# Changing a minibinder against a cyclic nucleotide-binding domain-containing protein

The target was a cyclic nucleotide-binding domain-containing protein from Pseudomonadota.

Target sequence: MENMVSPGSVRPLMAPHELQEGIATLSRGAYFKEASLDMMLSILTESAATMSGVERVSIWALNSRQQELLCLDLFELSARRHSKDQIIHASRYPVYFQALRAGSSISADDAYIHPLTADFAVDYLPAHGVTAMLDTPIHIRGELQGVLCLEQVGTRQPWTSAHGLFAQAVANLVTLALVEYEAEEAKLQARAAGERLRAVCGAA

Starting binder sequence: MSEEEREEEEEEELDEEHEKLRKEAERLSKRLTPEQAKELDKFRGKMFLKFIKVGSRKEFVRFMKEEIKRLRELIEEVK

Predicted structure:
């Protein structure tokens, strides 16, 4: 049976350079130092969806046991709505996660039949109306720690190399935000521990 | 009942509670001003990343309950 392929977006695809300059400008404005992690990630998902015309853009974090993905932010373009905290169990999609762990981006023009995404057809794809997936792994220190997901809903357009470059650029900024936030949290915990020790040992 | 079956039942119950809390938090969050949402995000970012990197699903569900308490407190401040 032949699959229907229709344009899924009426917006022109922005060049990756133009998108990178926009995102870089936001990052240079010191938003990482003053913005919460949640706020920065929501800016990245909304900007990515708006600039690309892709209906769903989401950022997911893998827990330390690599058993679950937790949605850090999902933006739905037509509804202009953010949501978060959805759970995906990695064990339900083993082929998909094996590819991500190996460092592969997954570009599925038809998510129902693509070998790396077809397992989602049982539940995830129909639940959200998702027809196409472009998923970019986020590795930190050689370990898979997250995924940036671009997803088309209803009709679909084949992913282009420009979409791939765009997704990788956004994923790099997500990686930076996560790394910077982890480093800041580690500094705060060390400072708090030192203050507790001084309070116990140095009290007058 | 085997230990494997018990663990699967506990996971399903935890998933159900997680989804219920997620929907409640979403419903309450719609009542916040943009400033209140930014304040909640600062709280969430700190605890959220810690749970993803170190904690368990049970610890994350505990965080979700505290988030709902914080949401209700913020909504009360509007009065």
């Amino acid at each position: 049976m032949e699959n229907m392929v229709s344009p899924g977006s009426v917006r022109p695809l922005m060049a990756p350079h133009e998108l990178q300059e926009g995102i870089a400008t936001l990052s240079r404005g010191a938003y990482f130092k003053e913005a919460s992690l949640d706020m920065m990630l929501s800016i990245l998902t909304e900007s990515a969806a708006t600039m690309s015309g892709v209906e769903r853009v989401s950022i997911w974090a893998l827990n330390s046991r690599q058993q679950e993905l937790l949605c850090l932010d999902l933006f739905e373009l037509s509804a202009r709505r953010h949501s978060k905290d959805q759970i995906i169990h990695a064990s339900r999609y083993p082929v998909y996660f094996q590819a991500l762990r190996a460092g592969s981006s997954i570009s599925a023009d038809d998510a129902y039949i693509h070998p790396l995404t077809a397992d989602f057809a049982v539940d995830y794809l129909p639940a959200h109306g998702v027809t196409a997936m472009l998923d970019t792994p986020i590795h930190i220190r050689g370990e898979l720690q997250g995924v940036l997901c671009l997803e088309q809903v209803g009709t679909r357009q084949p992913w282009t190399s420009a979409h791939g470059l765009f997704a990788q650029a956004v994923a790099n900024l997500v990686t930076l935000a996560l790394v910077e936030y982890e480093a800041e949290e580690a500094k705060l915990q060390a400072r708090a521990a030192g203050e507790r020790l001084r309070a116990v040992c140095g009290a007058a | 009942m085997s230990e494997e079956e018990r663990e699967e039942e506990e996971e399903e119950e935890l998933d159900e509670e997680h989804e219920k809390l997620r929907k409640e938090a979403e419903r309450l969050s719609k009542r916040l001003t943009p400033e209140q949402a930014k304040e909640l995000d600062k709280f969430r970012g700190k605890m959220f990343l810690k749970f993803i990197k170190v904690g368990s699903r049970k610890e994350f569900v505990r965080f979700m309950k505290e988030e709902i308490k914080r949401l209700r407190e913020l909504i009360e401040e509007v009065k």

All structures and outcomes described here were predicted by computer, and none was measured in an experiment.

## D15G and F60L

The first variant combined D15G and F60L, and was expected to be a far weaker binder than the starting design, which served as the reference. In the reference, Asp15 on the binder's first helix hydrogen-bonded to target His89, while Phe60 on its third helix rested against target Leu70 and Asp85. The variant could not be placed reliably on the target. Glycine removes the hydrogen-bonding group and leucine offers less surface than phenylalanine, so either change could have been responsible.

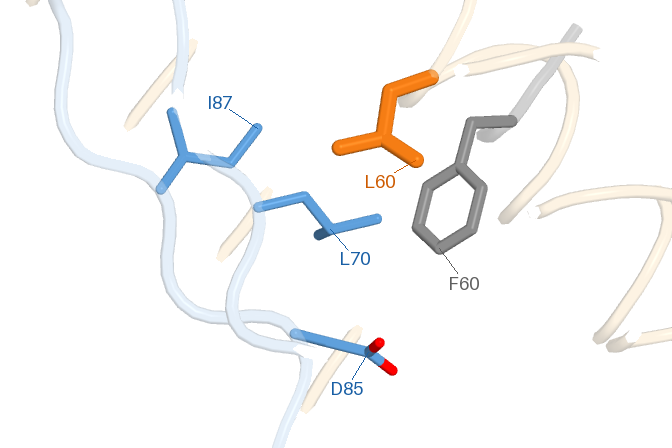
F60L near target Leu70, Asp85 and Ile87, with the old side chain in gray, the new one in orange and target residues in blue. Dashes in these pictures mark polar contacts in a single prediction; the text follows the consensus of the predictions, so the two can differ.

## G55A

G55A, in the loop between the binder's second and third helices, was predicted to be harmful. The glycine had only grazed target Ser64 and Arg65, and the alanine made similarly faint contact with target Asn63 and Arg65. Packing shifted elsewhere, with binder Phe48 trading target Leu70 for Ala61 and Leu178. The loop may need a backbone shape that glycine adopts more easily.

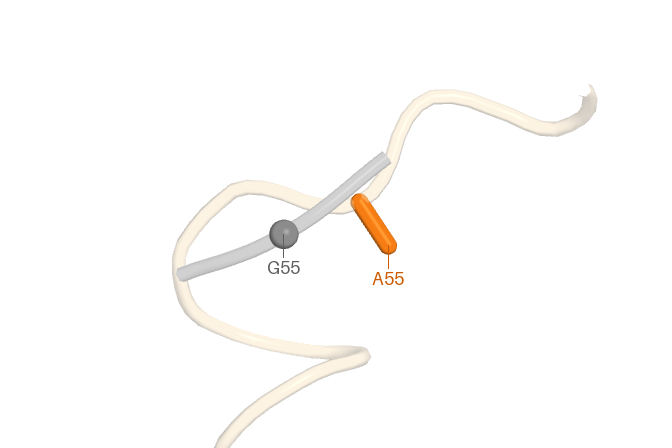
G55A in the binder, with no target residue near enough to be drawn.

## R22Y and F60H

Together, R22Y and F60H were predicted to be very harmful. Binder Arg22, on the first helix, had lain against target Asp85 and Gln86, and binder Phe60 against target Leu70 and Asp85. With tyrosine and histidine in their places, no trustworthy complex emerged. Both changes altered the surroundings of the same target aspartate, and this variant could not separate their effects.

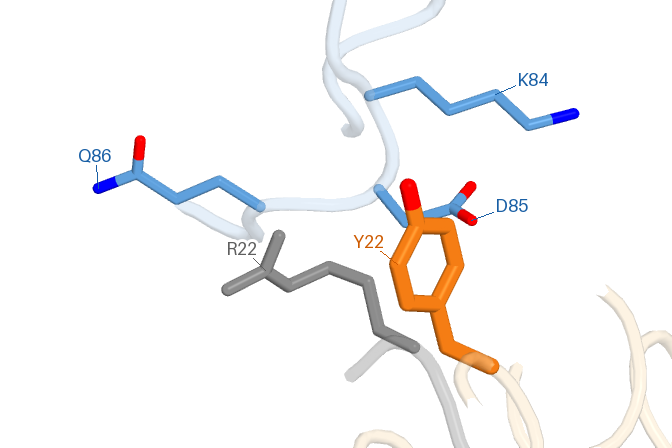
R22Y beside target Lys84, Asp85 and Gln86.

## F48W and L49A

The pairing of F48W and L49A on the second helix was predicted to be harmless, though no improvement, so the reference stayed. Binder Phe48 had touched target Leu70 and Leu72, whereas the tryptophan touched Leu37 and Leu72. Shortening binder Leu49 to alanine gave up its packing against target Tyr181 and Glu182. The larger ring may have offset that loss, or both positions may simply be tolerant.

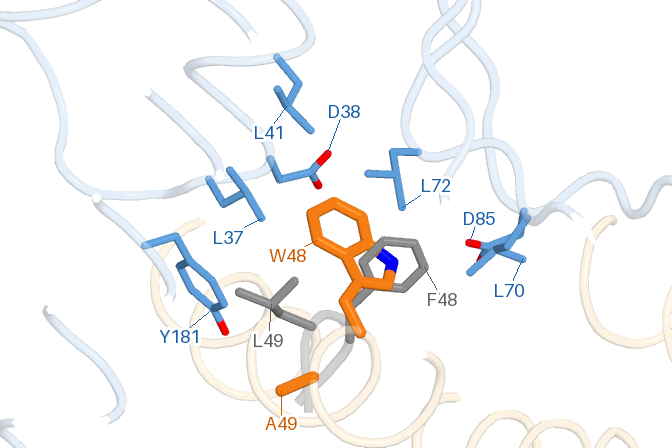
F48W and L49A among target residues including Leu37, Leu70, Leu72 and Tyr181.

## G45Y and K46T

With G45Y and K46T, the design was expected to be a much weaker binder. Gly45 and Lys46, on the binder's second helix, had both hydrogen-bonded through their backbones to target Tyr181. The variant had no dependable binding position. A tyrosine replacing glycine could plausibly block such a close approach, although the threonine may also have contributed.

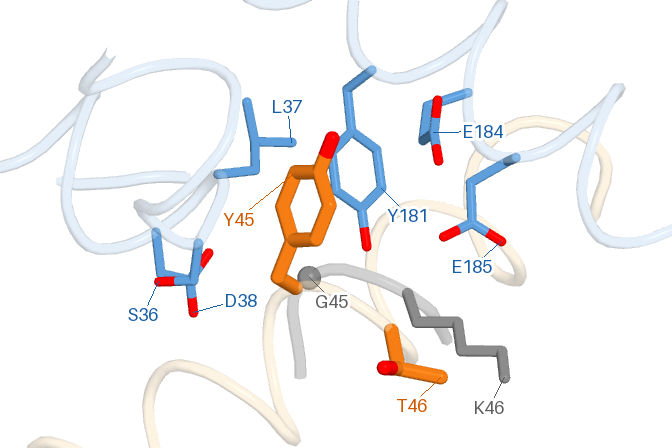
G45Y and K46T overlaid on the reference pose, near target Leu37, Asp38, Tyr181 and Glu185.

## L49I and S56L

L49I came with S56L, and the combination was predicted to be strongly harmful. Binder Leu49 had leaned on target Tyr181 and Glu182, while Ser56 in the binder's loop had no lasting contact. The variant's placement was too uncertain to assign new contacts. Isoleucine branches close to the backbone and suits helices less well than leucine, but the contacts did not explain so large a drop.

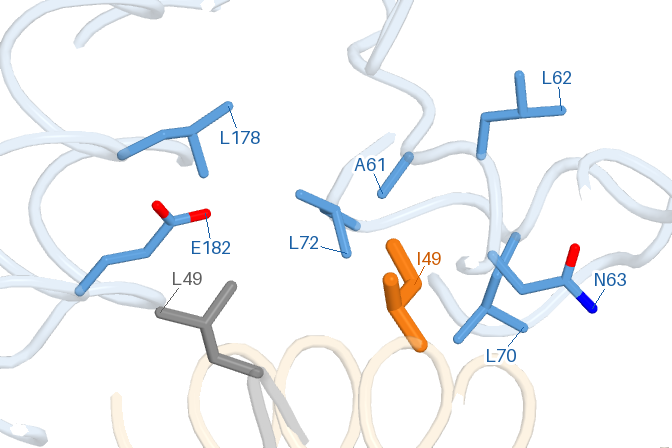
L49I overlaid on the reference pose, with target residues including Ala61, Leu70, Leu178 and Glu182.

## R22Y

On its own, R22Y was predicted to be very harmful. The binder's arginine had met target Asp85 and Gln86, and the tyrosine version could not be positioned with any certainty. This change was therefore enough to cause a large drop without F60H. A flexible, positive side chain probably suits the neighborhood of the target's aspartate better than a rigid, neutral ring does.

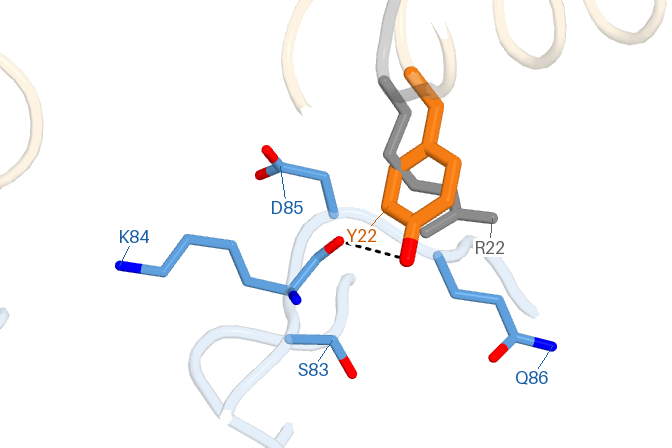
R22Y alongside target Ser83, Lys84, Asp85 and Gln86.

## D15S and S56Y

A far weaker binder was expected from D15S with S56Y. Binder Ser15 only brushed target His89, losing the hydrogen bond that aspartate had made, probably because serine is shorter. Binder Tyr56 reached target Arg65, where the original serine had no steady partner. That new contact came with losses elsewhere, as binder Lys38 left target Met39 and binder Phe60 left target Asp85.

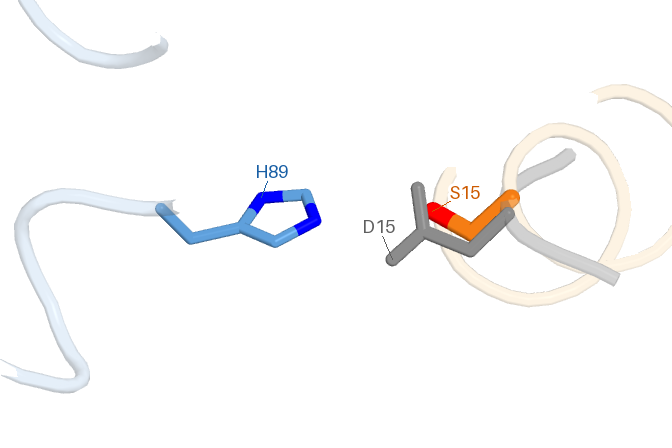
D15S next to target His89.

## D15S and V54T

Combining D15S with V54T was also predicted to be highly harmful. This time binder Ser15 had no persistent contact with the target. At the end of the binder's second helix, Thr54 remained peripheral, skimming target Ser64 as valine had, and also Arg65. The lost hydrogen bond to target His89 was common to both serine variants, making it a plausible cause, though neither isolated it.

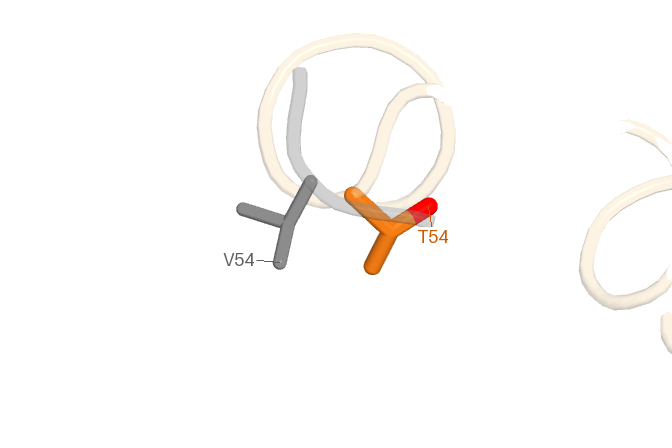
V54T with the old binder overlaid on the new pose and no target residue close enough to show.

## K46A and R57K

The variant carrying K46A and R57K was expected to be a much weaker binder. Binder Ala46 lost the backbone hydrogen bond to target Tyr181. On the third helix, binder Arg57 had formed a salt bridge with target Glu68, while the lysine instead bonded to it through the backbone and lay against target Ile87. Binder Asp15 also lost its bond to target His89. Keeping a positive charge did not preserve the salt bridge.

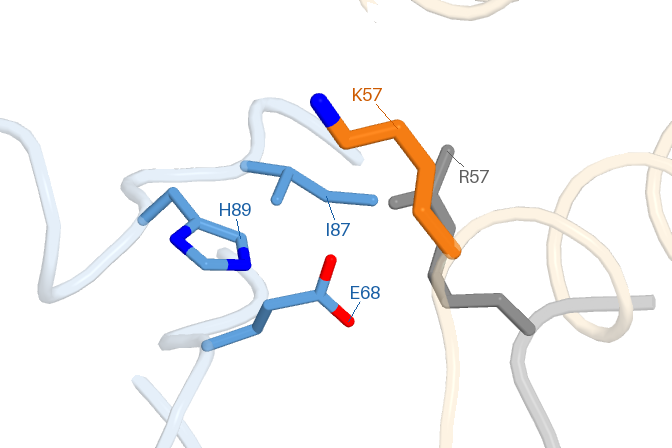
R57K with target Glu68, Ile87 and His89.

## D15N and M64H

D15N plus M64H was predicted to be harmful. Binder Asn15 kept the hydrogen bond to target His89, and His64 on the binder's third helix settled against target Asp85, which methionine had hardly reached. Elsewhere, binder Glu11 moved off target His89 and binder Phe48 off target Leu70. The retained hydrogen bond may explain why the drop was smaller than with glycine or serine at position 15, but the accompanying changes differed too.

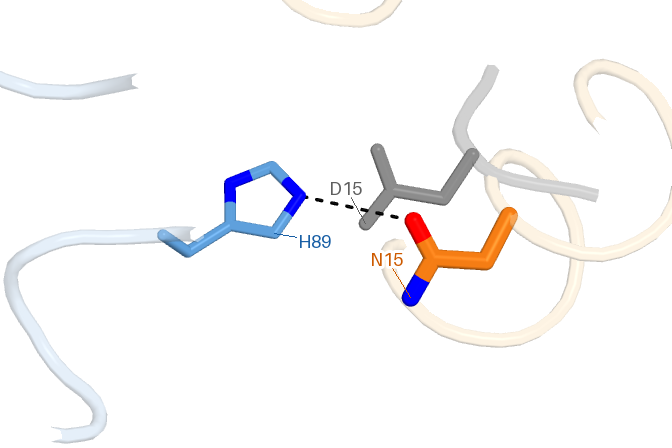
D15N beside target His89.

## R44Y

R44Y, on the second helix, was predicted to be harmless but brought no gain and was not kept. Binder Arg44 had formed salt bridges with target Asp38 and Asp85 while sitting close to the positive target Lys84. Tyrosine gave up those bridges and packed against target Asp38 and Lys84. Relief from repulsion, together with a new hydrogen bond between binder Asp41 and target Ser36, may have balanced the lost attraction.

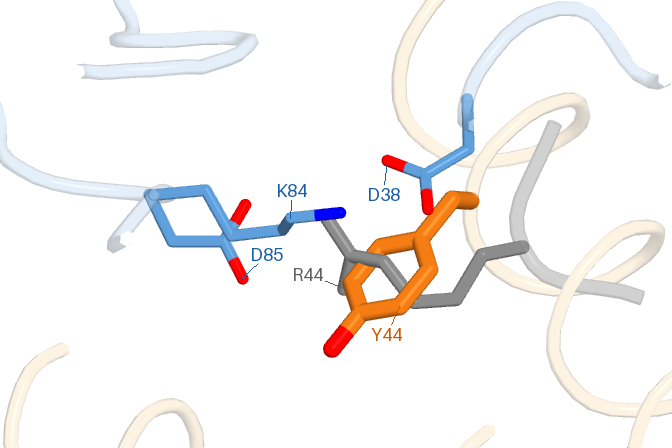
R44Y among target Asp38, Lys84 and Asp85.

## E11K and D41S

With E11K and D41S, the design was expected to be a stronger binder, and it became the new reference. Glu11 on the binder's first helix had touched target His89 but sat near the negative target Glu68. Asp41 on its second helix had likewise pressed against target Asp38. Afterward, binder Lys11 only grazed target Ser91, and binder Ser41 hydrogen-bonded to target Ser36.

Binder Phe48 also shifted from target Leu70 toward Leu37, Ala61 and Leu178. Removing like-charge pairings was a likely source of the gain, although neither change was tested alone.

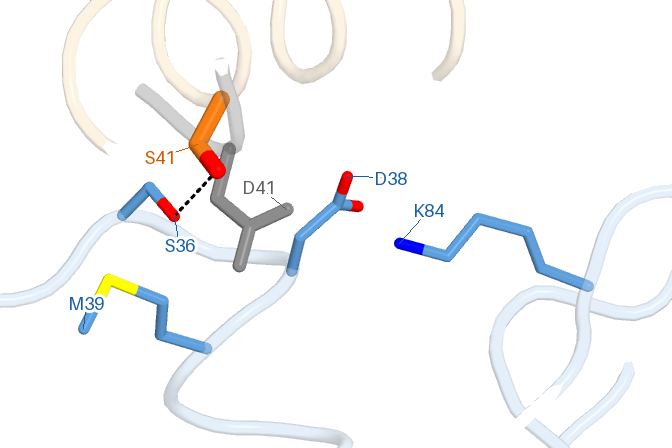
D41S near target Ser36, Asp38, Met39 and Lys84.

## G45R and R57N

Added to the new reference, G45R and R57N were predicted to be severely harmful. The backbone of binder Gly45 had bonded to target Tyr181, and binder Arg57 had rested on target Glu68 and Ile87. No reliable arrangement was found for the variant. As with tyrosine earlier, a large residue at position 45 may not have fitted, while asparagine at position 57 lacked arginine's reach and charge.

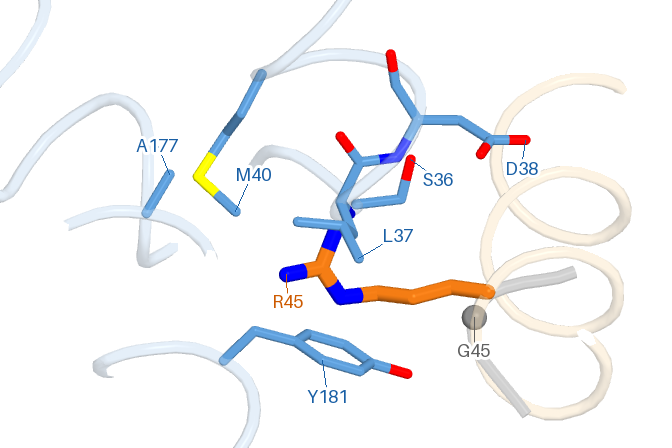
G45R overlaid on the reference pose, near target Ser36, Leu37, Asp38 and Tyr181.

## F48Q

The single change F48Q was predicted to be helpful, and it joined E11K and D41S in the reference. Binder Phe48 had sat among target Leu37, Ala61, Leu72 and Leu178. Glutamine stayed against target Leu72 and added hydrogen bonds to that residue's backbone and to target Asp38. Binder Leu49, meanwhile, picked up contact with target Leu37.

Although the site looked hydrophobic, it also offered polar groups. An amide can hydrogen-bond to these where a phenyl ring cannot, which probably accounted for the gain.

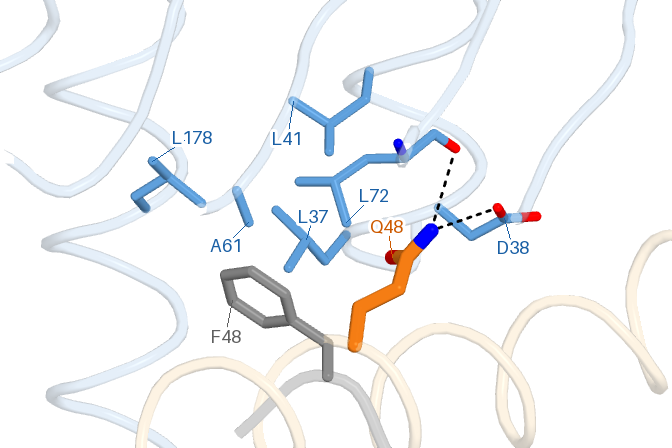
F48Q surrounded by target Leu37, Asp38, Leu41, Ala61, Leu72 and Leu178.

## L49M and F63L

L49M and F63L together were expected to give a stronger binder, and both were kept. Binder Leu49 had contacted target Leu37 and Tyr181, whereas methionine lay against Tyr181 and Glu182. Its flexible, unbranched chain may have fitted that target helix better. Position 63 on the binder's third helix made no sustained target contact as either phenylalanine or leucine, so any effect there was probably indirect. The gain could not be assigned to one change.

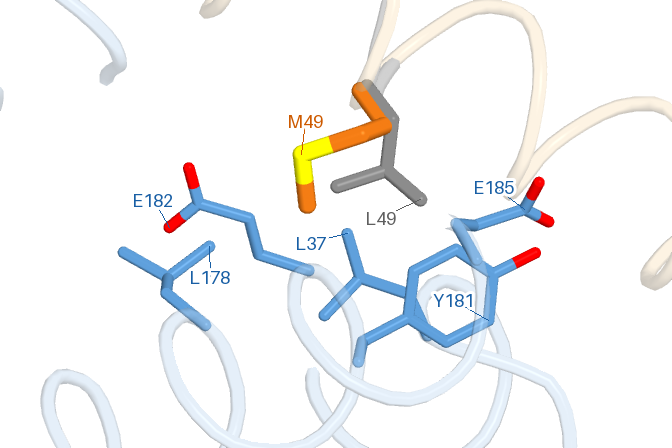
L49M with target Leu37, Leu178, Tyr181, Glu182 and Glu185.

## The design with E11K, D41S, F48Q, L49M and F63L

The best design overall carried these five changes. It was expected to be a far stronger binder than the starting design, and its interface was predicted with confidence.

Final binder sequence: MSEEEREEEEKEELDEEHEKLRKEAERLSKRLTPEQAKELSKFRGKMQMKFIKVGSRKEFVRLMKEEIKRLRELIEEVK

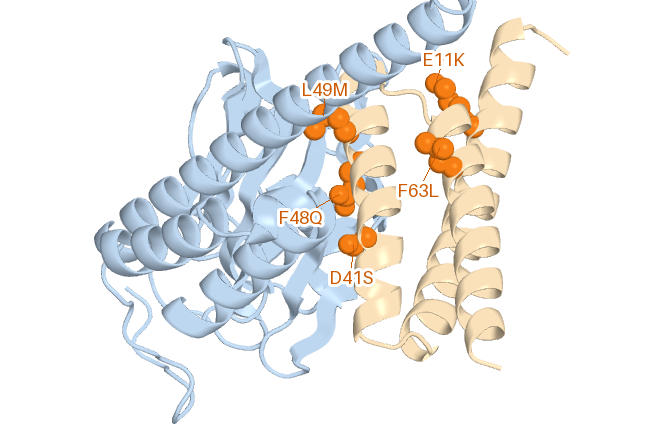
The whole final complex, with the target in pale blue, the binder in pale orange and side chains that differ from the start as orange spheres.

## What this target wants from a binder

Along the binder's second helix, the predictions favored neutral hydrogen-bonding side chains near target Ser36 and Asp38, namely serine at position 41 and glutamine at 48. Hydrophobic packing lay beside them in the best design, with binder Met49 against target Tyr181, and binder Phe51 and Ile52 around target Ala61. Binder Arg44 and Lys53 formed salt bridges with acidic target residues, although tyrosine was tolerated at position 44.

On the flanking helices, the clearest preference was for arginine over tyrosine at binder position 22, beside target Asp85 and Gln86. The favored designs also kept binder Asp15 bonded to target His89, binder Arg57 at target Glu68, and the aromatic Phe60. Evidence for these three came only from paired changes.

The predictions argued against replacing the binder's loop residue Gly55 with alanine and, less directly, against bulk at position 45 or a shorter side chain at 15. They also favored removing the acidic side chains at binder positions 11 and 41 together, where they faced negative charges on the target.